Fitting a minibinder to an Fe/B12 periplasmic-binding protein

The site on this Fe/B12 periplasmic-binding domain-containing protein from Micrococcales posed a mixed chemical problem. Aromatic rings lay among hydroxyl groups and charges, so an 80-residue binder had to cover greasy surface without stranding polar atoms. All structures and binding outcomes here were predicted by computer, not measured.

Target sequence: MPSLTRGAFLKTAAASAAALALAACSTGSNGGSDSSSSASASSSAEQDAFPVTIEHAYGETTIDAEPKRVVGIGWINAEVALSLGVVPVGSGQVGWGENSNHSTDWFDDRIKELGAEQPTRFTETDGINYEEIAKLEPDLILAVVGTVDQEAYDKLTKIAPTVTHAKDSDGWTTAWQDYTKTIGTALGRPEHAGTVISETEEKIQDKASQHEELKGATFISSALSVTDGQPSISVYTKGDGRVTFMKSLGMEEADAVKDAKADTFYIQWSNEKAADLKSDMIYSWIEKDSDAQTIEDNATLKQIPAIAKGASVLDSDKQETLALGISPLGMDWLVEHTDFIDKVAEAAKTGRE

Starting binder, the initial running best: MKLSREDLVKVIRAVLKVLEEHGLGDFYRYFEYQIRKPLRKASSAEEVIEALEEFLKENKLPNISVEELRELVREELGEE

Folding the sequences together gives this model.
Amino acid sequence: MPSLTRGAFLKTAAASAAALALAACSTGSNGGSDSSSSASASSSAEQDAFPVTIEHAYGETTIDAEPKRVVGIGWINAEVALSLGVVPVGSGQVGWGENSNHSTDWFDDRIKELGAEQPTRFTETDGINYEEIAKLEPDLILAVVGTVDQEAYDKLTKIAPTVTHAKDSDGWTTAWQDYTKTIGTALGRPEHAGTVISETEEKIQDKASQHEELKGATFISSALSVTDGQPSISVYTKGDGRVTFMKSLGMEEADAVKDAKADTFYIQWSNEKAADLKSDMIYSWIEKDSDAQTIEDNATLKQIPAIAKGASVLDSDKQETLALGISPLGMDWLVEHTDFIDKVAEAAKTGRE
Amino acid sequence: MKLSREDLVKVIRAVLKVLEEHGLGDFYRYFEYQIRKPLRKASSAEEVIEALEEFLKENKLPNISVEELRELVREELGEE
């Protein structure tokens, strides 16, 4: 096995150890007190996972031993950690679309299932909350998703080992598989991360396979609104998790969106060009259920062919939007506990007719 | 004046509400970061307005008016 170093092979063979770590996590003491209490964390890491050195935008970070007190900057880093079986001690608030705990429903459900304590949730509107992070006494800070600048990195690394976004990334357009792998490596669970990624992808593909009409259908992912009679069109582009999720269903981006060649993951689309947004179906989040009719009746937005046909998913459940292409835990929840993919398939069927 | 932490939060939340009206509310974490960058140096209402104009340009937000931002800053910071 010449492609295996001792560390890499043992990390791969630690998938068996990761399975043993999962069995250790099945004890009552592990379920509620993962990395936050320390005892279960020592049984969860894969063999020879530490020390590990991770390259990122601001240099290298070496993690010497399995982290027991993990803090995520923003909300996605903590979501991914929990998807890999590590309960964080701190996380940013979700913000847009958050539940009453400043969290996602599937995060809270998993915490309850494990009998674990909720992380401390801090605000980040005015910047990174260094004081609250330091109070938590972390031994690892995850900033793999999102952007921190050099100054923020320098401050965070004074508190604990910090892993940021990749050096060739803006931190916002990284595929969920890639940042899940990086976070898995930081947690001492690189093979488990690969397994979780594959299982989530398989769930999505198995569900999508029930709907032949999805294959090759064209889509637009968007946010459509009417405020004081004024329509607004925002279109998500390549690099956005919602676009990546729709593609994982076997669908293709609409040509108009691809041809726009946006240099960001969104476009404020001109109302005068609404008719150019040709696709088999369109997805949009909306603020409330009643907005669906307002959008469907709006003279400008009705020029969008998929809207005119009723080939749309106009979704007022912001939690479903937050699940799209972001974390394994959220996507598993979307497949297992919602009809979202069925609604997308129905819209695609309508648009192809 | 230098922006208090509370004033900074008020301005950012107000701008995020405008972004939501334009269908960009779900990019809240990204835009919080992008708004904060130019605001770090602002010490007056006029400097806040200038920072928000830079924010709109840098983030390619042509559908959001500068005048709307001027009114927003006046309301949030208590300026005339």
């Amino acid at each position: 096995m010449p492609s295996l170093t001792r560390g890499a092979f043992l990390k791969t063979a630690a998938a068996s150890a990761a399975a043993l770590a999962l069995a250790a996590c099945s004890t009552g003491s592990n379920g509620g007190s993962d990395s936050s209490s320390s005892a279960s964390a020592s049984s969860s890491a894969e063999q020879d996972a530490f020390p590990v050195t991770i390259e990122h935008a601001y240099g290298e970070t070496t993690i010497d031993a399995e982290p027991k007190r993990v803090v995520g900057i923003g909300w996605i880093n903590a979501e991914v950690a929990l998807s890999l079986g590590v309960v964080p001690v701190g996380s940013g608030q979700v913000g847009w679309g958050e539940n009453s705990n400043h969290s996602t429903d599937w995060f809270d459900d998993r915490i309850k299932e494990l009998g674990a304590e909720q992380p401390t949730r801090f605000t980040e509107t005015d910047g990174i909350n260094y004081e609250e992070i330091a109070k938590l006494e972390p031994d690892l800070i995850l900033a793999v998703v999102g952007t921190v600048d050099q100054e923020a990195y320098d401050k965070l690394t004074k508190i604990a080992p910090t892993v940021t976004h990749a050096k060739d990334s803006d931190g916002w357009t990284t595929a969920w598989q890639d940042y899940t792998k990086t976070i898995g490596t930081a947690l001492g669970r690189p093979e488990h991360a690969g397994t979780v990624i594959s299982e989530t992808e398989e769930k999505i593909q198995d569900k999508a396979s029930q709907h032949e009409e999805l294959k090759g259908a064209t889509f637009i992912s968007s946010a459509l609104s009417v405020t004081d009679g004024q329509p607004s069109i925002s279109v998500y582009t390549k690099g956005d998790g919602r676009v990546t999720f729709m593609k994982s269903l076997g669908m293709e981006e609409a040509d108009a969106v691809k041809d726009a060649k946006a240099d960001t993951f969104y476009i404020q689309w001109s109302n005068e060009k609404a008719a150019d947004l040709k696709s088999d179906m369109i997805y949009s989040w909306i603020e409330k259920d009643s907005d669906a009719q307002t959008i469907e009746d709006n003279a400008t937005l009705k020029q969008i062919p998929a809207i005119a046909k009723g080939a749309s998913v106009l979704d007022s459940d912001k939690q479903e939007t937050l699940a799209l292409g972001i974390s394994p835990l959220g996507m598993d929840w979307l497949v297992e506990h919602t009809d979202f993919i069925d609604k997308v398939a129905e819209a695609a069927k309508t648009g192809r007719e | 004046m230098k922006l208090s932490r509370e004033d900074l939060v008020k301005v950012i939340r107000a701008v995020l509400k405008v972004l939501e009206e334009h269908g960009l509310g779900d990019f809240y974490r990204y835009f919080e970061y992008q708004i904060r960058k130019p605001l770090r140096k602002a010490s007056s209402a006029e400097e806040v307005i200038e920072a928000l104009e830079e924010f709109l340009k840098e983030n390619k937000l042509p559908n959001i008016s500068v005048e709307e931002l001027r009114e927003l800053v006046r309301e949030e910071l208590g300026e005339e």

The first mutant swapped E to W at position 32 and K to A at position 60. The binder's E32 had hydrogen-bonded to target T125, and its K60 had formed a salt bridge with target D263. The pair yielded a looser predicted binder. W32 lay against target G127 and I128, which apparently did not repay the loss of both polar links. Neither swap was kept.

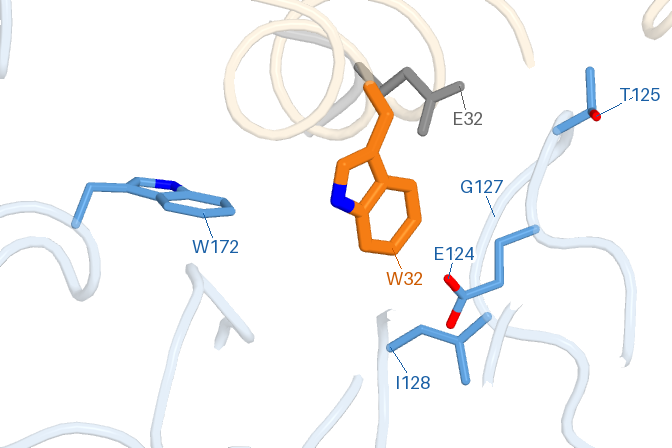
E to W at position 32 near target T125, G127 and I128, with the old side chain gray, the new one orange and target residues blue. Only one of the repeated predictions is pictured each time, with dashes for its possible hydrogen bonds; the text goes by what most predictions agree on, which may be fewer bonds.

The second mutant swapped L to R at position 8 and G to W at position 25, where the binder had only grazed target D126 and target W96 and W285, respectively. Predicted binding strength shrank sharply. R8 paired with D126 and W25 met both tryptophans, but binder D26 lost touch with W96. The large ring may have crowded the binder's loop.

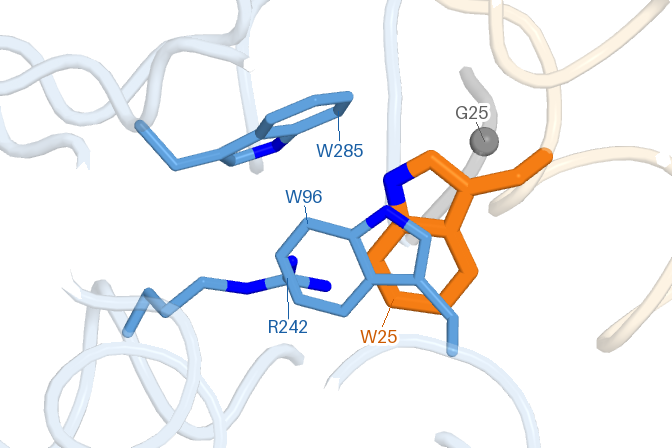
G to W at position 25, with target W96, R242 and W285.

Next came E to T at position 21 and G to L at position 23. The binder's E21 had made a backbone hydrogen bond to target S225, while its G23 skimmed target A223, S225, S234 and W285. One would expect this variant to bind far more weakly than the running best. No reliable pose emerged, perhaps because leucine lacked room where glycine had fitted.

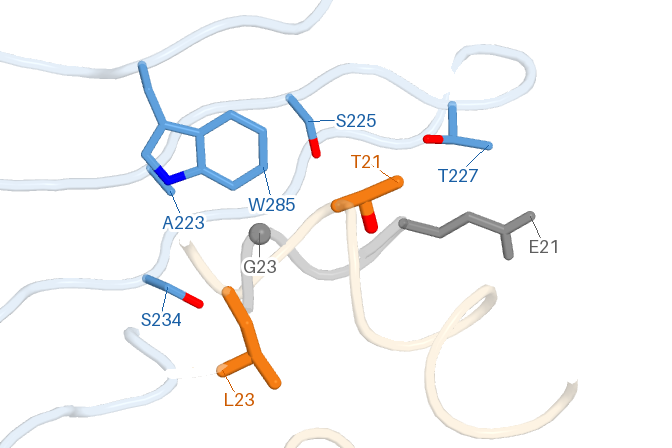
E to T at position 21 and G to L at position 23, laid onto the earlier pose near target S225, T227 and W285.

Another mutant swapped I to K at position 12 and F to Y at position 27. The binder's I12 had rested on target T125, and its F27 on target Y236, F265 and Y266. The pair was predicted to roughly preserve affinity. Y27 added a hydrogen bond to target D240 but left Y266, and K12 made little contact. Gains and losses may have cancelled, and the running best stayed.

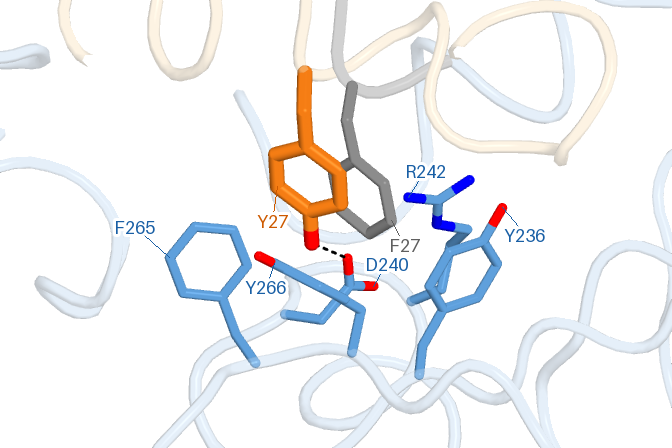
F to Y at position 27 among target Y236, D240, F265 and Y266.

Y to N at position 30 came with I to S at position 64. The binder's Y30 had leaned on target W172 and F265, while its I64 brushed target Q268. In the model, this was a strongly affinity-reducing change. The binder shifted, N30 kept only F265, and S64 had no stable contact. A small amide probably covered the rings poorly, though losing isoleucine could also have unsettled the binder's fold.

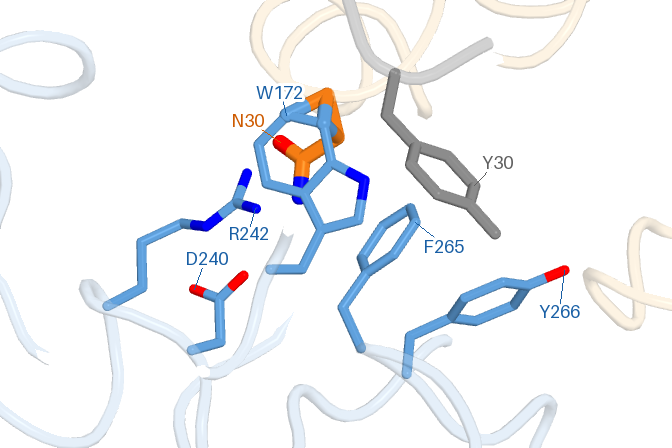
Y to N at position 30, with target W172, F265 and Y266.

The next mutant swapped V to A at position 9, which had touched target T125 and D126, and F to W at position 27, in the target's aromatic cluster. It roughly tied with the running best on predicted affinity. A9 retained little contact, while W27 lay against target W172 and F265 and hydrogen-bonded to target D240. Position 27 seemed to accept different rings, but neither swap was kept.

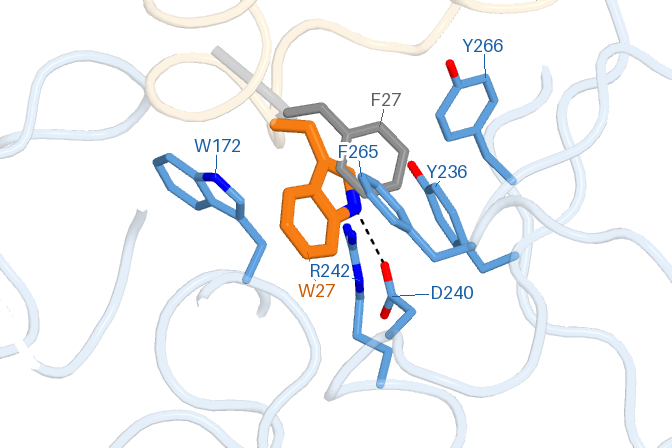
F to W at position 27, with target W172, D240 and F265.

F to D at position 27 was then paired with F to D at position 31. Both phenylalanines had touched target Y266. These swaps yielded a much looser predicted binder, with no dependable pose. Carboxylates are costly to strip of water and were probably poor partners for an aromatic patch.

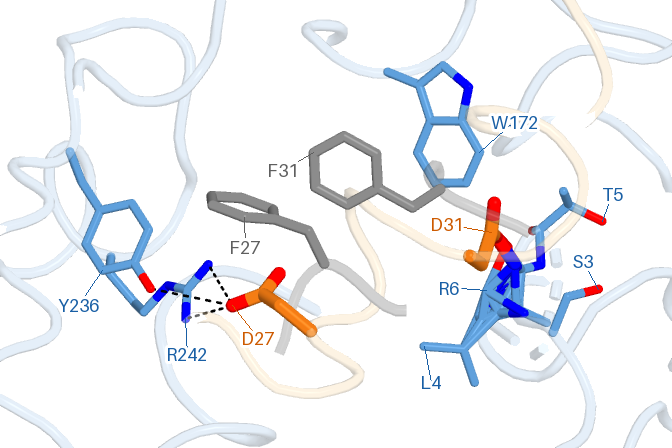
F to D at positions 27 and 31, with target residues including W172, Y236 and R242.

The following mutant swapped D to Q at position 26 and R to Y at position 36. The binder's D26 had touched target W96, hydrogen-bonded to target Y236 and W285, and formed a salt bridge with target R242. Its R36 had hydrogen-bonded to the target backbone at E124 and T125. Predicted binding strength grew. Q26 gave up the salt bridge and the W285 hydrogen bond, but still bonded to Y236 and reached target T321. Y36 lay on target D126 and G127, bonding to the D126 backbone. A longer, neutral amide may have suited the tryptophan-lined pocket, though either swap could have supplied the gain. Both entered the running best.

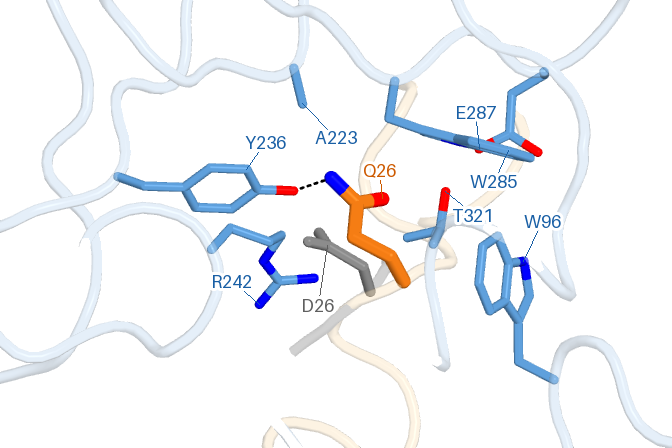
D to Q at position 26, with target W96, Y236, R242, W285 and T321.

On that background came G to R at position 23 and L to G at position 24. The binder's G23 had lain near target A223, S225, W285 and E287, and its L24 now only brushed target S234. One would expect this variant to bind far more weakly. As with leucine at 23, no convincing pose was found, again suggesting little room there.

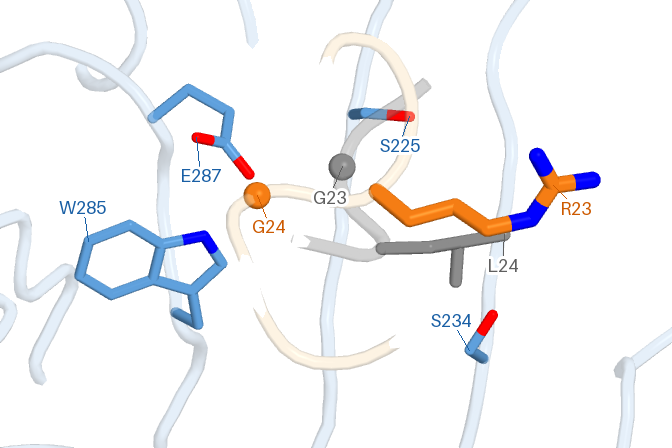
G to R at position 23 and L to G at position 24, laid onto the earlier pose near target S225, S234, W285 and E287.

L to G at position 24, beside target S234, was also combined with R to Y at position 29. The binder's R29 had lain on target W75 and W172 and formed a salt bridge with target E124. The pair was predicted to reduce affinity. The binder shifted, Y29 met target W75 and W96, and binder Q26 lost W96. Glycine may have slackened the loop, but the lost salt bridge was another candidate.

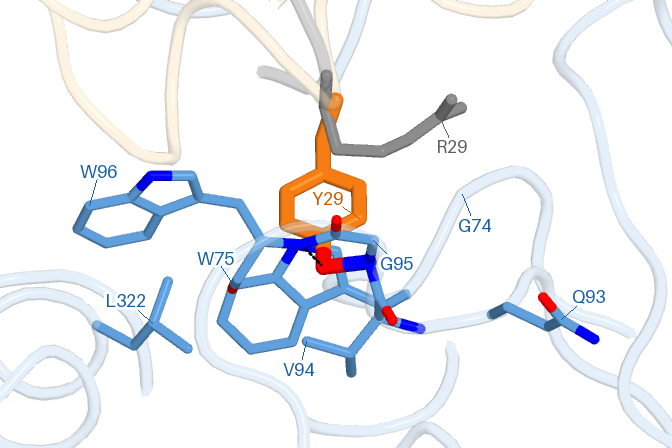
R to Y at position 29, with target W75, G95 and W96.

Another mutant swapped E to P at position 21 and H to W at position 22. The old residues had made backbone hydrogen bonds to target T227 and S225, respectively. This was modelled as a strongly affinity-reducing change, without a trustworthy pose. Proline lacks a backbone NH and strains helices, and tryptophan is bulky, so either might have disturbed the pairing with the target's strand.

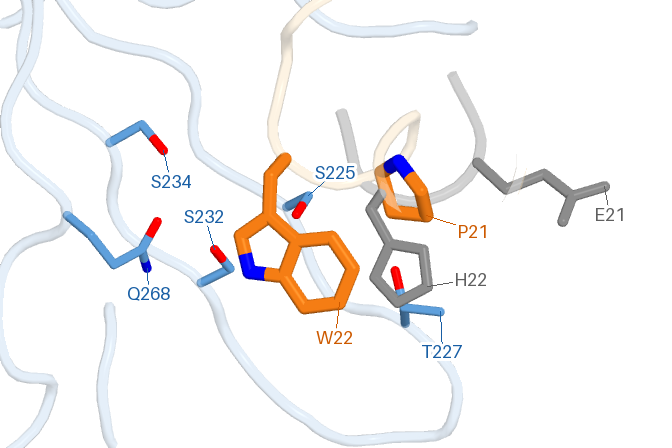
E to P at position 21 and H to W at position 22, with target S225, T227 and S234.

E to Y at position 21 came with N to T at position 63. The old residues had hydrogen-bonded to target T227 and the target's P231 backbone, respectively. Against the running best, the variant lost heavily on predicted affinity. The binder moved, Y21 bonded through its backbone to target S225, T63 had no steady partner, and binder Q26 lost its bond to target Y236. The swaps may have altered how the binder met the strands.

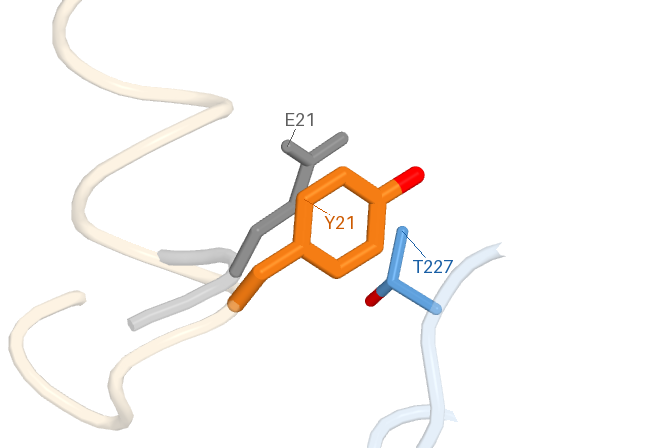
E to Y at position 21 near target T227, with the old binder laid onto the new pose.

The next mutant swapped E to P at position 20 and G to E at position 25. The binder's E20 had sat near the like-charged target E287 while pairing with target K318, and its G25 had grazed target W96 and E287. The pair yielded a far looser predicted binder. E25 bonded to target Y236 and R242, and P20 met W96, but the pose shifted and binder residues 21 and 22 lost their bonds to target T227 and S225. As with tryptophan, a side chain at 25 may have distorted the loop, though proline could have too.

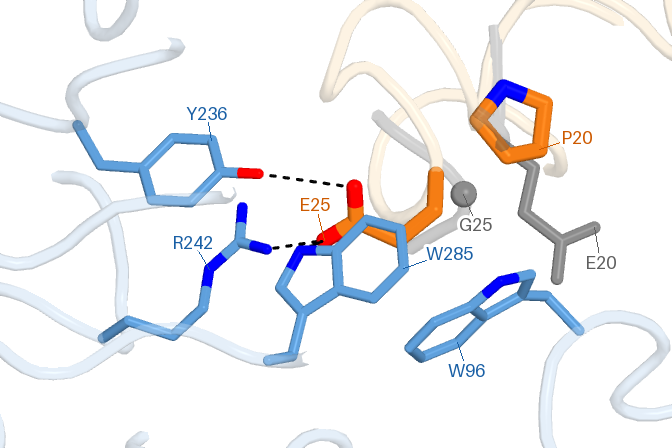
E to P at position 20 and G to E at position 25 near target W96, Y236 and R242, with the old binder laid onto the new pose.

F to M at position 27 was combined with R to Y at position 29. The binder's F27 had touched target Y236, F265 and Y266, and its R29 target W75, E124 and W172. Predicted binding strength grew. M27 kept all three partners. Y29 nestled among target W75, W96 and W172 and hydrogen-bonded to the target backbone at G95 and W96. The binder's loop also gained bonds, from L24 to target E287, G25 to target W96 and Q26 to target R242. Since Y29 had fared worse alongside G24, its value probably depended on its neighbours, with flexible methionine perhaps letting the loop settle. Both swaps were kept.

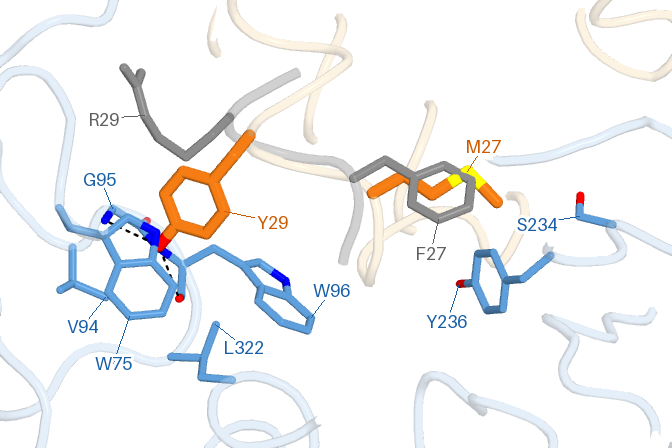
F to M at position 27 and R to Y at position 29, with target W75, G95, W96 and Y236.

That mutant was the overall best, carrying Q26, M27, Y29 and Y36. Its interface was confidently modelled, and it was predicted to bind far better than the start.

Final sequence: MKLSREDLVKVIRAVLKVLEEHGLGQMYYYFEYQIYKPLRKASSAEEVIEALEEFLKENKLPNISVEELRELVREELGEE

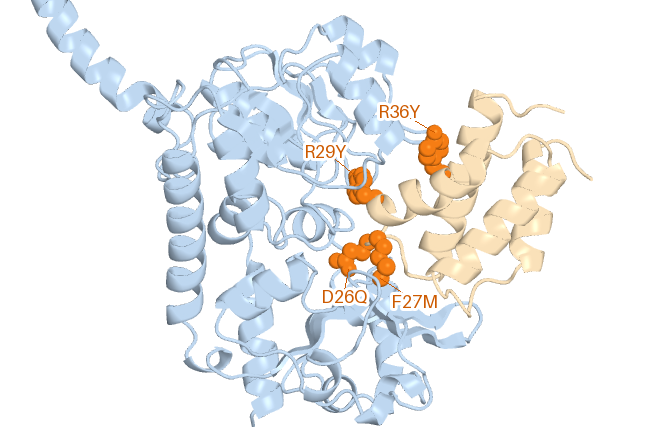
The final complex, with the target pale blue, the binder pale orange and side chains that differ from the start as orange spheres.

The predictions favored an interface centred on binder positions 26 to 31, although paired swaps left individual contributions uncertain. They favored glutamine at 26, bonding to target Y236, R242, Y283 and T321, and a sizeable uncharged side chain at 27, with methionine in the best design. Tyrosine at 29, with L24 retained, suited the target's tryptophans, and rings at 30 and 31 covered target F265 and Y266. Around this core, the best design held the target's T125 to G127 loop with E32 and Y36, and kept its own E21, H22, K60 and N63 as polar anchors. The models argued against replacing glycine at 23 or 25, glycine at 24, proline at 20 or 21, and small polar or acidic residues facing the aromatic patch. Added contacts counted for little when the binder's loop lost its existing ones.